Substitutions in a nanobody against CspC

The target is cold shock-like protein CspC from Pseudoalteromonas: MFISGLVTNFNRAKEYGFMRQCDIQGGTLKTSGDDVFFHINNIDPLSLRYVNIGSVLHFEIIETDKGSKAINIFSPLQSSQQKTNNILFS

The starting nanobody and first template, numbered sequentially like the target, is: QVQLVESGGGLVQAGASLRLSCAASGSIDGDGIGVMGWYRQAPGKQRELVAAIIVRSGRANYADSVKGRFTISRDRAKNMVYLQMNSLKPEDTAVYYCNFLRLLYDYDYESWGQGTQVTVSS

The predicted pose of the binder on its target:
């Protein structure tokens, strides 16, 4: 099942990063839980232009012998064809 | 700075195939994360991402409207990216743009081609 996460770290040279699970409560972004590891190979190539520290992504968590890992990662912005500025977070 | 030049567009009948090419003036392989993409824009519509490929891994994905009909590929050594378009429909009529996005340590670089027209008649 897909959840939302805020990108907190993105090492572009090594092609990995971390997210924290997040949710919007009353118009405010709240993060919770431990960091979740991701590798860019689990990010939808259509979403990569939207991925940076501070981005909110959707993903599934799997448990591996090395800990929790994000898979099937995508940005909700990849399907948006906004004609105006889409200022959701700052 | 990488410059991109598209070619291979034209007028075809529905059901036909076309292969678009995008030549980069410099290396698409290198430091950071390189992503090549094809976008299209029909008259009166917003530009939409059609296909993208991660240069290093070759992992690709497609918009739902073209999945199963279009294939993106790249040649890292020749600095080329391609879009094979099969089973073309009139709805595929648009200007097609090549895009290169490079995510570096502290700098993003993005380049766009000038576009190539694809027209599919019924």
């Amino acid at each position: 099942m897909f959840i939302s996460g805020l990108v907190t770290n993105f090492n572009r040279a090594k092609e990995y990063g971390f997210m924290r699970q997040c949710d919007i409560q009353g118009g405010t972004l709240k993060t919770s839980g431990d960091d979740v590891f991701f590798h860019i190979n689990n990010i939808d190539p259509l979403s990569l232009r939207y991925v940076n520290i501070g981005s909110v992504l959707h993903f599934e968590i799997i448990e591996t012998d090395k800990g929790s890992k994000a898979i099937n990662i995508f940005s909700p912005l990849q399907s948006s064809q906004q004609k105006t500025n889409n200022i959701l977070f700052s | 700075q990488v410059q991109l030049v598209e070619s291979g567009g034209g007028l075809v009948q529905a059901g036909a195939s076309l292969r678009l090419s995008c030549a980069a003036s410099g290396s698409i392989d290198g430091d950071g994360i390189g992503v090549m993409g094809w976008y299209r824009q029909a008259p009166g519509k917003q530009r939409e991402l059609v296909a993208a490929i991660i240069v290093r891994s070759g992992r690709a994905n497609y918009a739902d409207s073209v999945k199963g009909r279009f294939t993106i590929s790249r040649d890292r050594a020749k600095n080329m990216v391609y879009l094979q378009m099969n089973s073309l429909k009139p709805e595929d009529t648009a200007v097609y743009y090549c895009n290169f996005l490079r995510l570096l340590y502290d700098y993003d670089y993005e380049s766009w081609g000038q576009g190539t027209q694809v027209t599919v008649s019924s």

Nothing here is measured in a lab: every structure and every effect on binding is a computed prediction.

Q: Should I worry that L104->D + D108->N, in the binder's CDR3, might wreck binding?

A: Binding is predicted to worsen. In the template, the backbone of L104 hydrogen-bonds to target R12, and D108 forms a salt bridge with the same arginine. Both new residues only graze it, so a looser hold on R12 may be the cause.

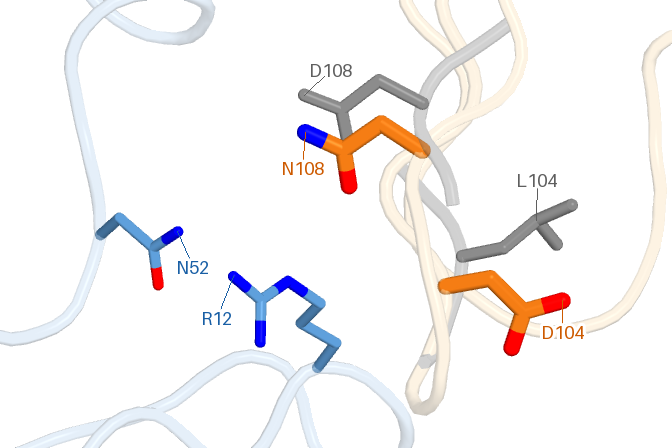
L104->D + D108->N near target R12 and N52, with old side chains in gray, new ones in orange and target residues in blue. Here and below, any dashes link polar atoms that lie close in one sampled model; the text follows the consensus of the predictions, so the two can differ.

Q: Would the binder bind better or worse after S57->Y in CDR2?

A: Better, by prediction. The small serine hardly reaches target N41, whereas tyrosine hydrogen-bonds to target E15 and packs against E15, H39, I40 and N41. A broad ring with a polar tip seems to suit this mixed polar and nonpolar patch. The variant becomes the template.

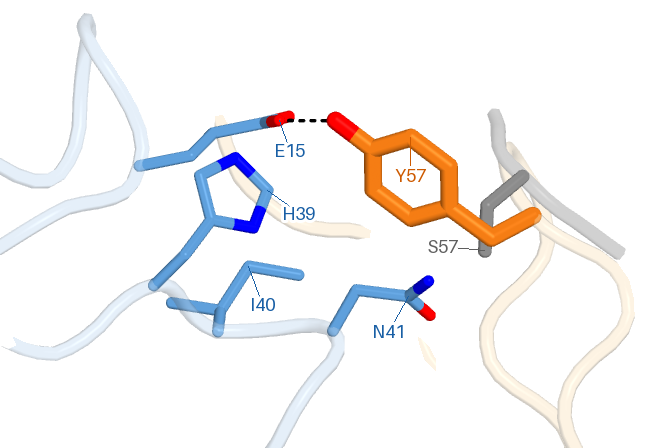
S57->Y with target E15, H39, I40 and N41.

Q: Assume D108->N is introduced alone. Is binding predicted to drop?

A: No, it is predicted to stay about level. The salt bridge with target R12 becomes a hydrogen bond, so a neutral amide apparently serves as well as a charge. The template keeps D108.

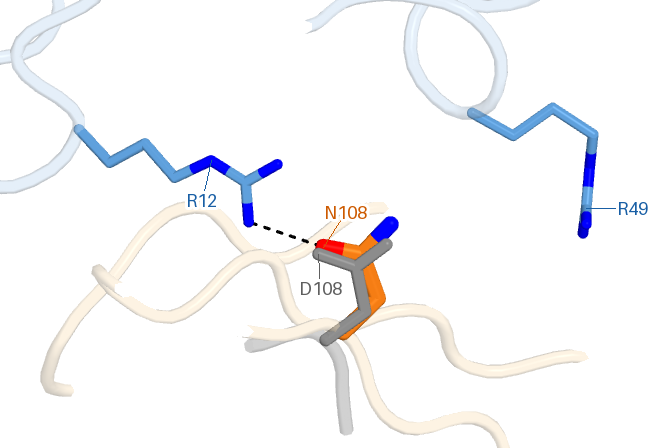
D108->N with target R12 and R49.

Q: What is the expected affinity change for R56->N + R59->Y in CDR2?

A: A large predicted decrease. In the template, R56 forms a salt bridge with target E15, while R59 hydrogen-bonds to the backbone of target N41 and rests against N42 and P45. The variant cannot be placed reliably on the target, so its contacts are unknown, and either substitution could be responsible.

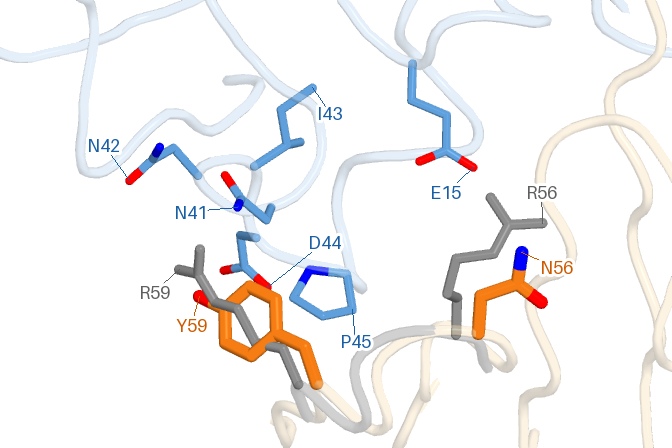
R56->N + R59->Y with target E15 and N41 through P45.

Q: Is there reason to fear for binding with R56->Y?

A: Yes, it is predicted to weaken. The salt bridge with target E15 disappears, and tyrosine finds no lasting contact in its place. The arginine's positive charge and long reach probably both help it meet the glutamate.

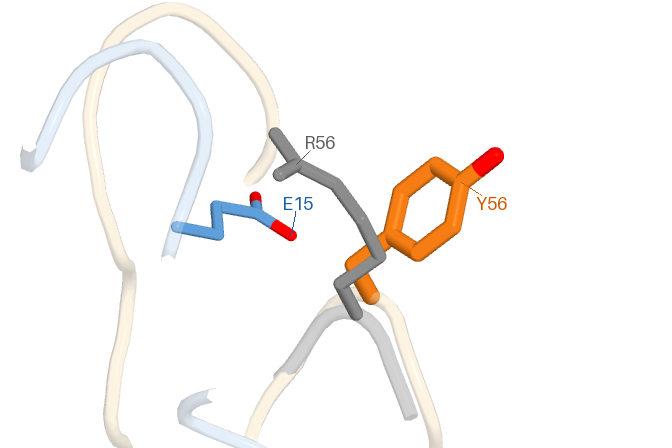
R56->Y with target E15.

Q: Would the binder hold the target more or less tightly after L103->F in CDR3?

A: Neither, binding is predicted to be similar. Leucine lies against target R12, and phenylalanine keeps that contact while also reaching target L48. Either hydrophobic side chain seems adequate, and the template keeps L103.

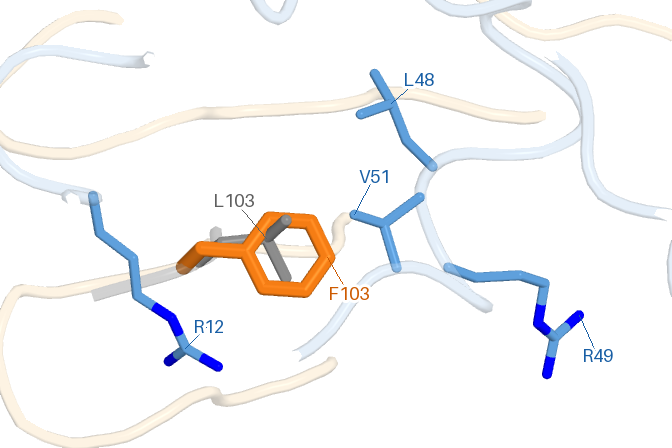
L103->F with target R12, L48, R49 and V51.

Q: Suppose N61->L in CDR2 and L104->F in CDR3 come together. Is binding predicted to drop?

A: Yes, it is predicted to drop. Like asparagine, L61 packs against target D44, P45 and L46, but its side chain cannot hydrogen-bond to D44. F104 keeps the backbone bond to target R12.

The binder also shifts. Its R59 gains a salt bridge with target D44, among other new contacts, but its Y39 loses a hydrogen bond to target R49, and its I33 and V35 leave target F10 and L48. The missing bond to D44 may contribute, though neither substitution is isolated.

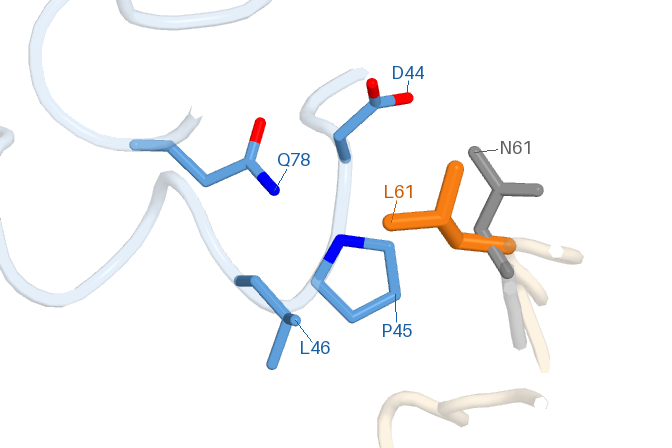
N61->L with target D44, P45, L46 and Q78.

Q: What affinity change is expected for R59->Y + D108->N?

A: A steep predicted fall. Y59 packs against target N41 and P45 but lacks the arginine's hydrogen bond to the N41 backbone. N108 still hydrogen-bonds to target R12. Since D108->N alone changes little on this template, R59->Y is the likely cause: a stiff ring may be unable to reach the backbone as a flexible arginine does.

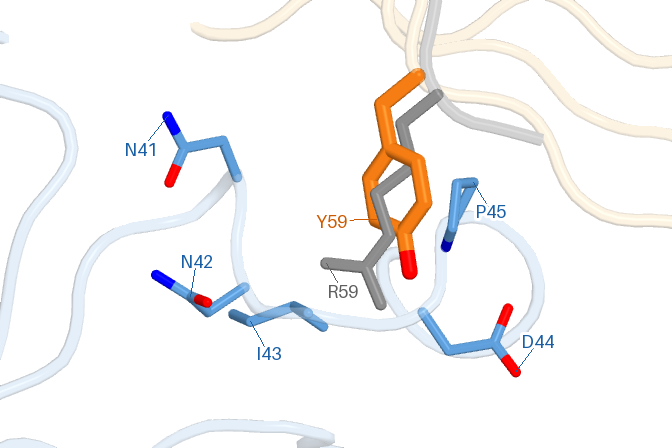
R59->Y with target N41, N42, I43, D44 and P45.

Q: Should I be concerned that Y105->S in CDR3 could spoil binding?

A: No, it is predicted to enhance it. Tyrosine only brushes target R12, and serine only brushes R12 and A13, so the contacts do not explain the gain. A smaller residue may let the loop settle more easily. The variant becomes the template.

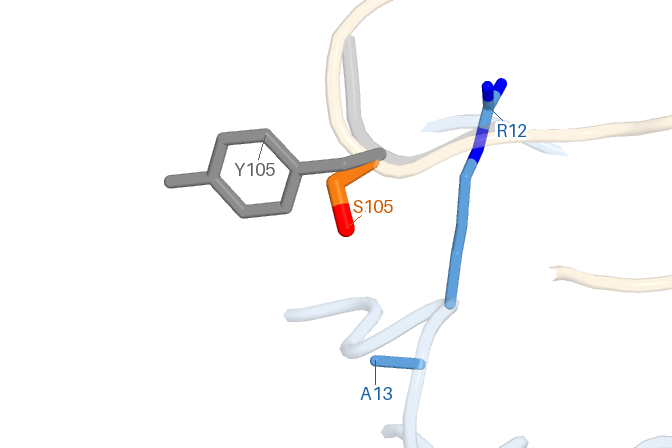
Y105->S with target R12 and A13.

Q: Would the binder bind better or worse after N61->W + L104->D?

A: Much worse, according to the prediction. The template's N61 hydrogen-bonds to target D44 and packs against D44 and L46, while the L104 backbone bonds to target R12. The variant yields no trustworthy arrangement of the two proteins, and this pair alone cannot show which substitution matters more.

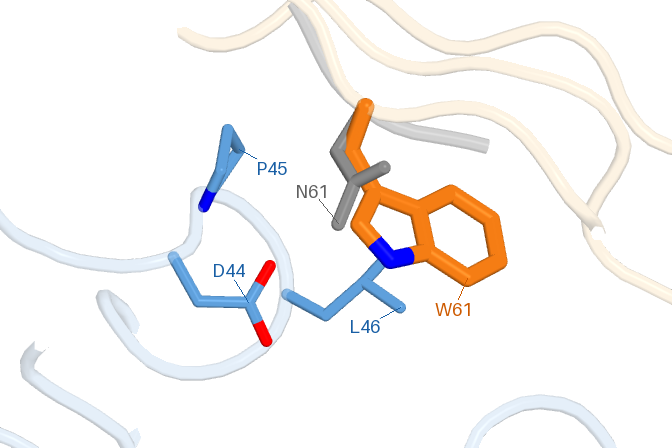
N61->W with target D44, P45 and L46.

Q: Assume N61->W + D108->N instead. Is binding predicted to drop?

A: Yes, it is predicted to drop sharply. The substitutions replace the binder residues that bond to target D44 and R12, and again the binder's position is uncertain. The earlier tolerance of D108->N casts suspicion on the bulky tryptophan.

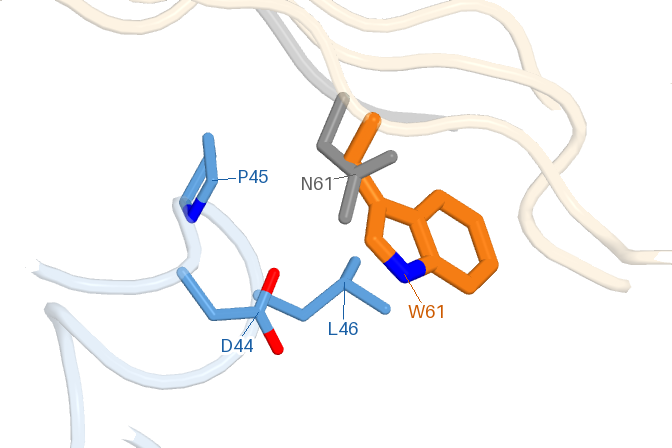
N61->W beside target D44, P45 and L46.

Q: What is the expected affinity change for D108->N alone, now that the template carries S105?

A: None to speak of is predicted. A hydrogen bond again replaces the salt bridge with target R12, and binder L103 picks up a contact with target F10. The template keeps D108.

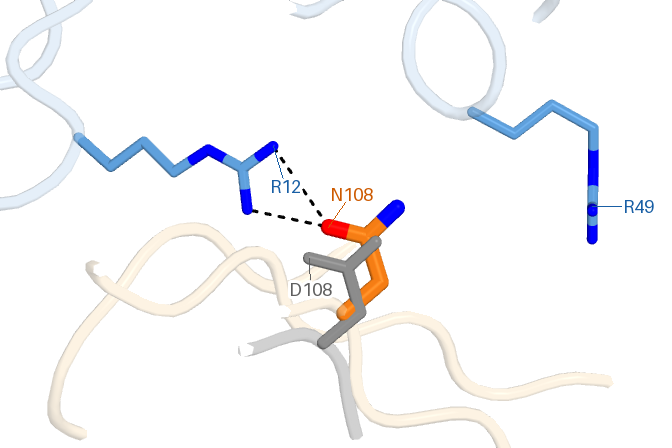
D108->N beside target R12 and R49.

Q: Need I worry about L104->D + D108->N on this template?

A: Yes, binding is predicted to worsen. D104 retains the backbone bond to target R12 this time, but N108 hardly meets that arginine, and binder I33 and L103 stop packing against it. Binder N99 also loses a hydrogen bond to target R49, while binder R59 and L103 gain contacts elsewhere.

Because D108->N alone is tolerated, L104->D is implicated, at least in this pairing. Exchanging a hydrophobic side chain for a charged one may unsettle the loop around R12.

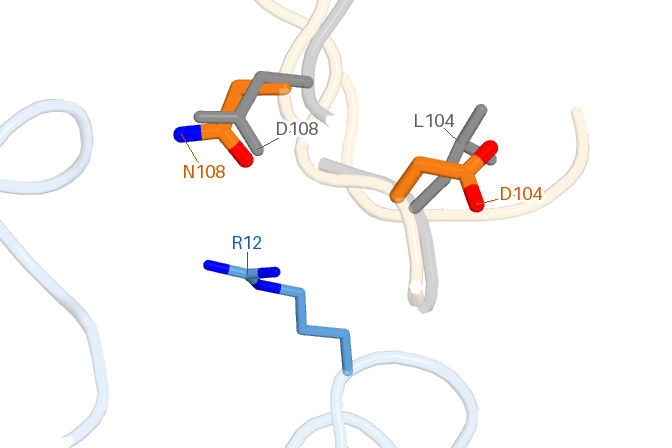
L104->D + D108->N with target R12.

Q: Would the binder do better or worse with I53->E in CDR2 + Y107->G in CDR3?

A: It is predicted to bind better. Before and after, position 53 just skims target P45 and position 107 just skims target R12. Elsewhere, binder R59 gains packing against target N41 and a hydrogen bond to the backbone of target I43. The benefit may therefore be indirect, and neither substitution can be credited alone. Both enter the template.

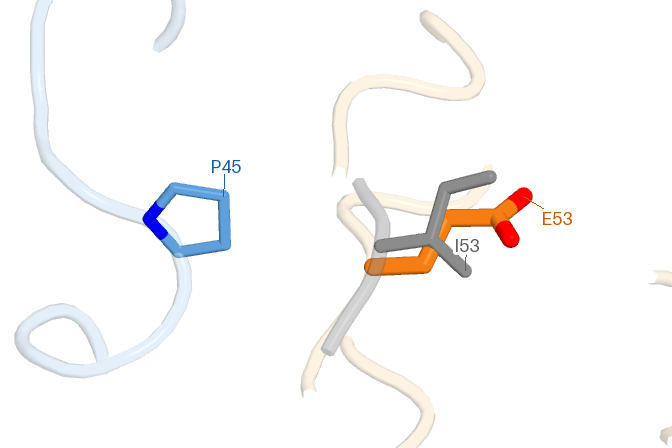
I53->E with target P45.

Q: Suppose this template receives N61->W + D108->N. Is binding predicted to drop?

A: Yes, a large drop is predicted. W61 loses the hydrogen bond to target D44 and packs against target P45, L88 and F89, while N108 trades target R12 for the backbone of R49. The binder shifts and makes some new contacts, but its A52 leaves target L46, its I54 leaves P45, and its Y57 loses the bond to E15. The large ring may fit only by displacing CDR2.

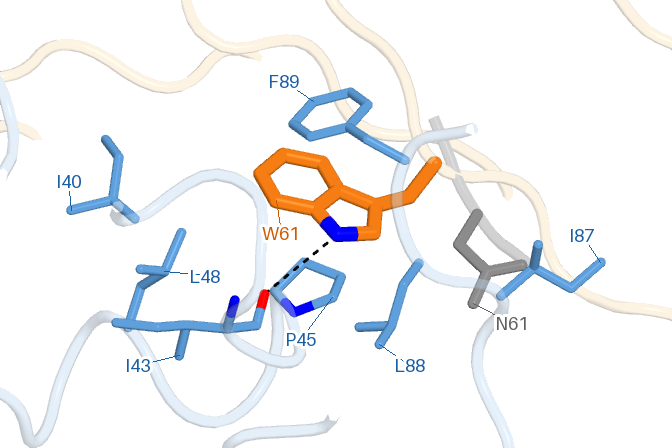
N61->W with target I40, I43, P45, L48, I87, L88 and F89.

Q: What affinity change is expected for N61->W by itself?

A: A large decrease is predicted. Asparagine bonds to target D44 and fits against D44, P45 and L46, whereas the tryptophan variant has no dependable placement. This substitution is enough to do the damage. Together with the leucine variant, it suggests that the position needs a compact hydrogen-bond donor.

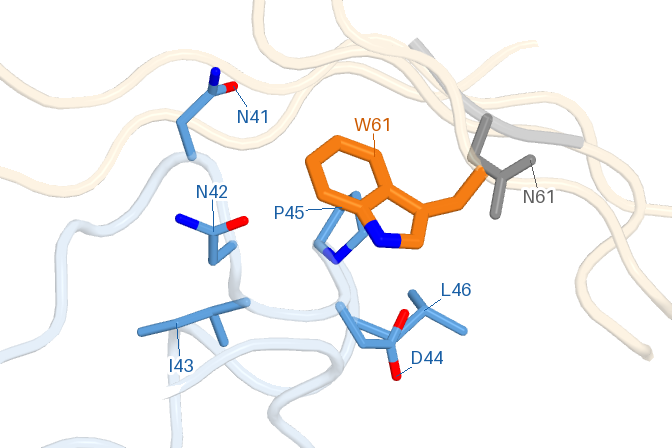
N61->W with target N41 through L46.

The best design carries I53->E + S57->Y + Y105->S + Y107->G. It is predicted to bind far better than the starting nanobody, and its interface is modelled with confidence.

Its sequence is: QVQLVESGGGLVQAGASLRLSCAASGSIDGDGIGVMGWYRQAPGKQRELVAAEIVRYGRANYADSVKGRFTISRDRAKNMVYLQMNSLKPEDTAVYYCNFLRLLSDGDYESWGQGTQVTVSS

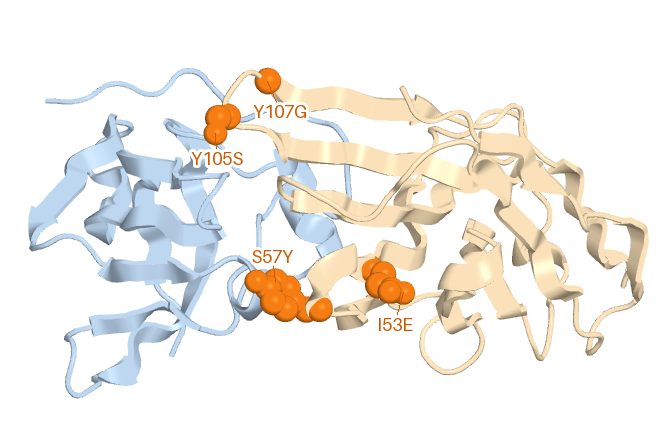
The final complex, with the target in pale blue, the binder in pale orange and side chains that differ from the start as orange spheres.

Q: What does this target want from a binder?

A: The predictions favor a CDR2 with well-matched polar side chains: arginine at 56 for the charge of target E15, tyrosine at 57 to bond with E15 and cover H39 through N41, arginine at 59 for the backbone of N41 and I43, and asparagine at 61 for D44.

In CDR3, they favor keeping the target's arginines engaged. Target R12 takes a hydrophobic neighbor at 103, leucine or phenylalanine, a backbone bond from L104, and aspartate or asparagine at 108. Serine is preferred to tyrosine at 105, and G107 is supported only together with E53.

Other modelled contacts go untested by substitution. Target R49 meets binder Y39, L101 and E110, while the binder's nonpolar I33, V35, L49, A52 and I54 cover target F10, I40, P45, L46 and L48.

The predictions argue against tryptophan at 61, tyrosine in place of the arginines at 56 or 59, and the pairs L104->D + D108->N, N61->L + L104->F and R56->N + R59->Y. An aromatic ring helps where it adds packing and a hydrogen bond, as at 57, but is disfavored where it costs a CDR2 bond already in place.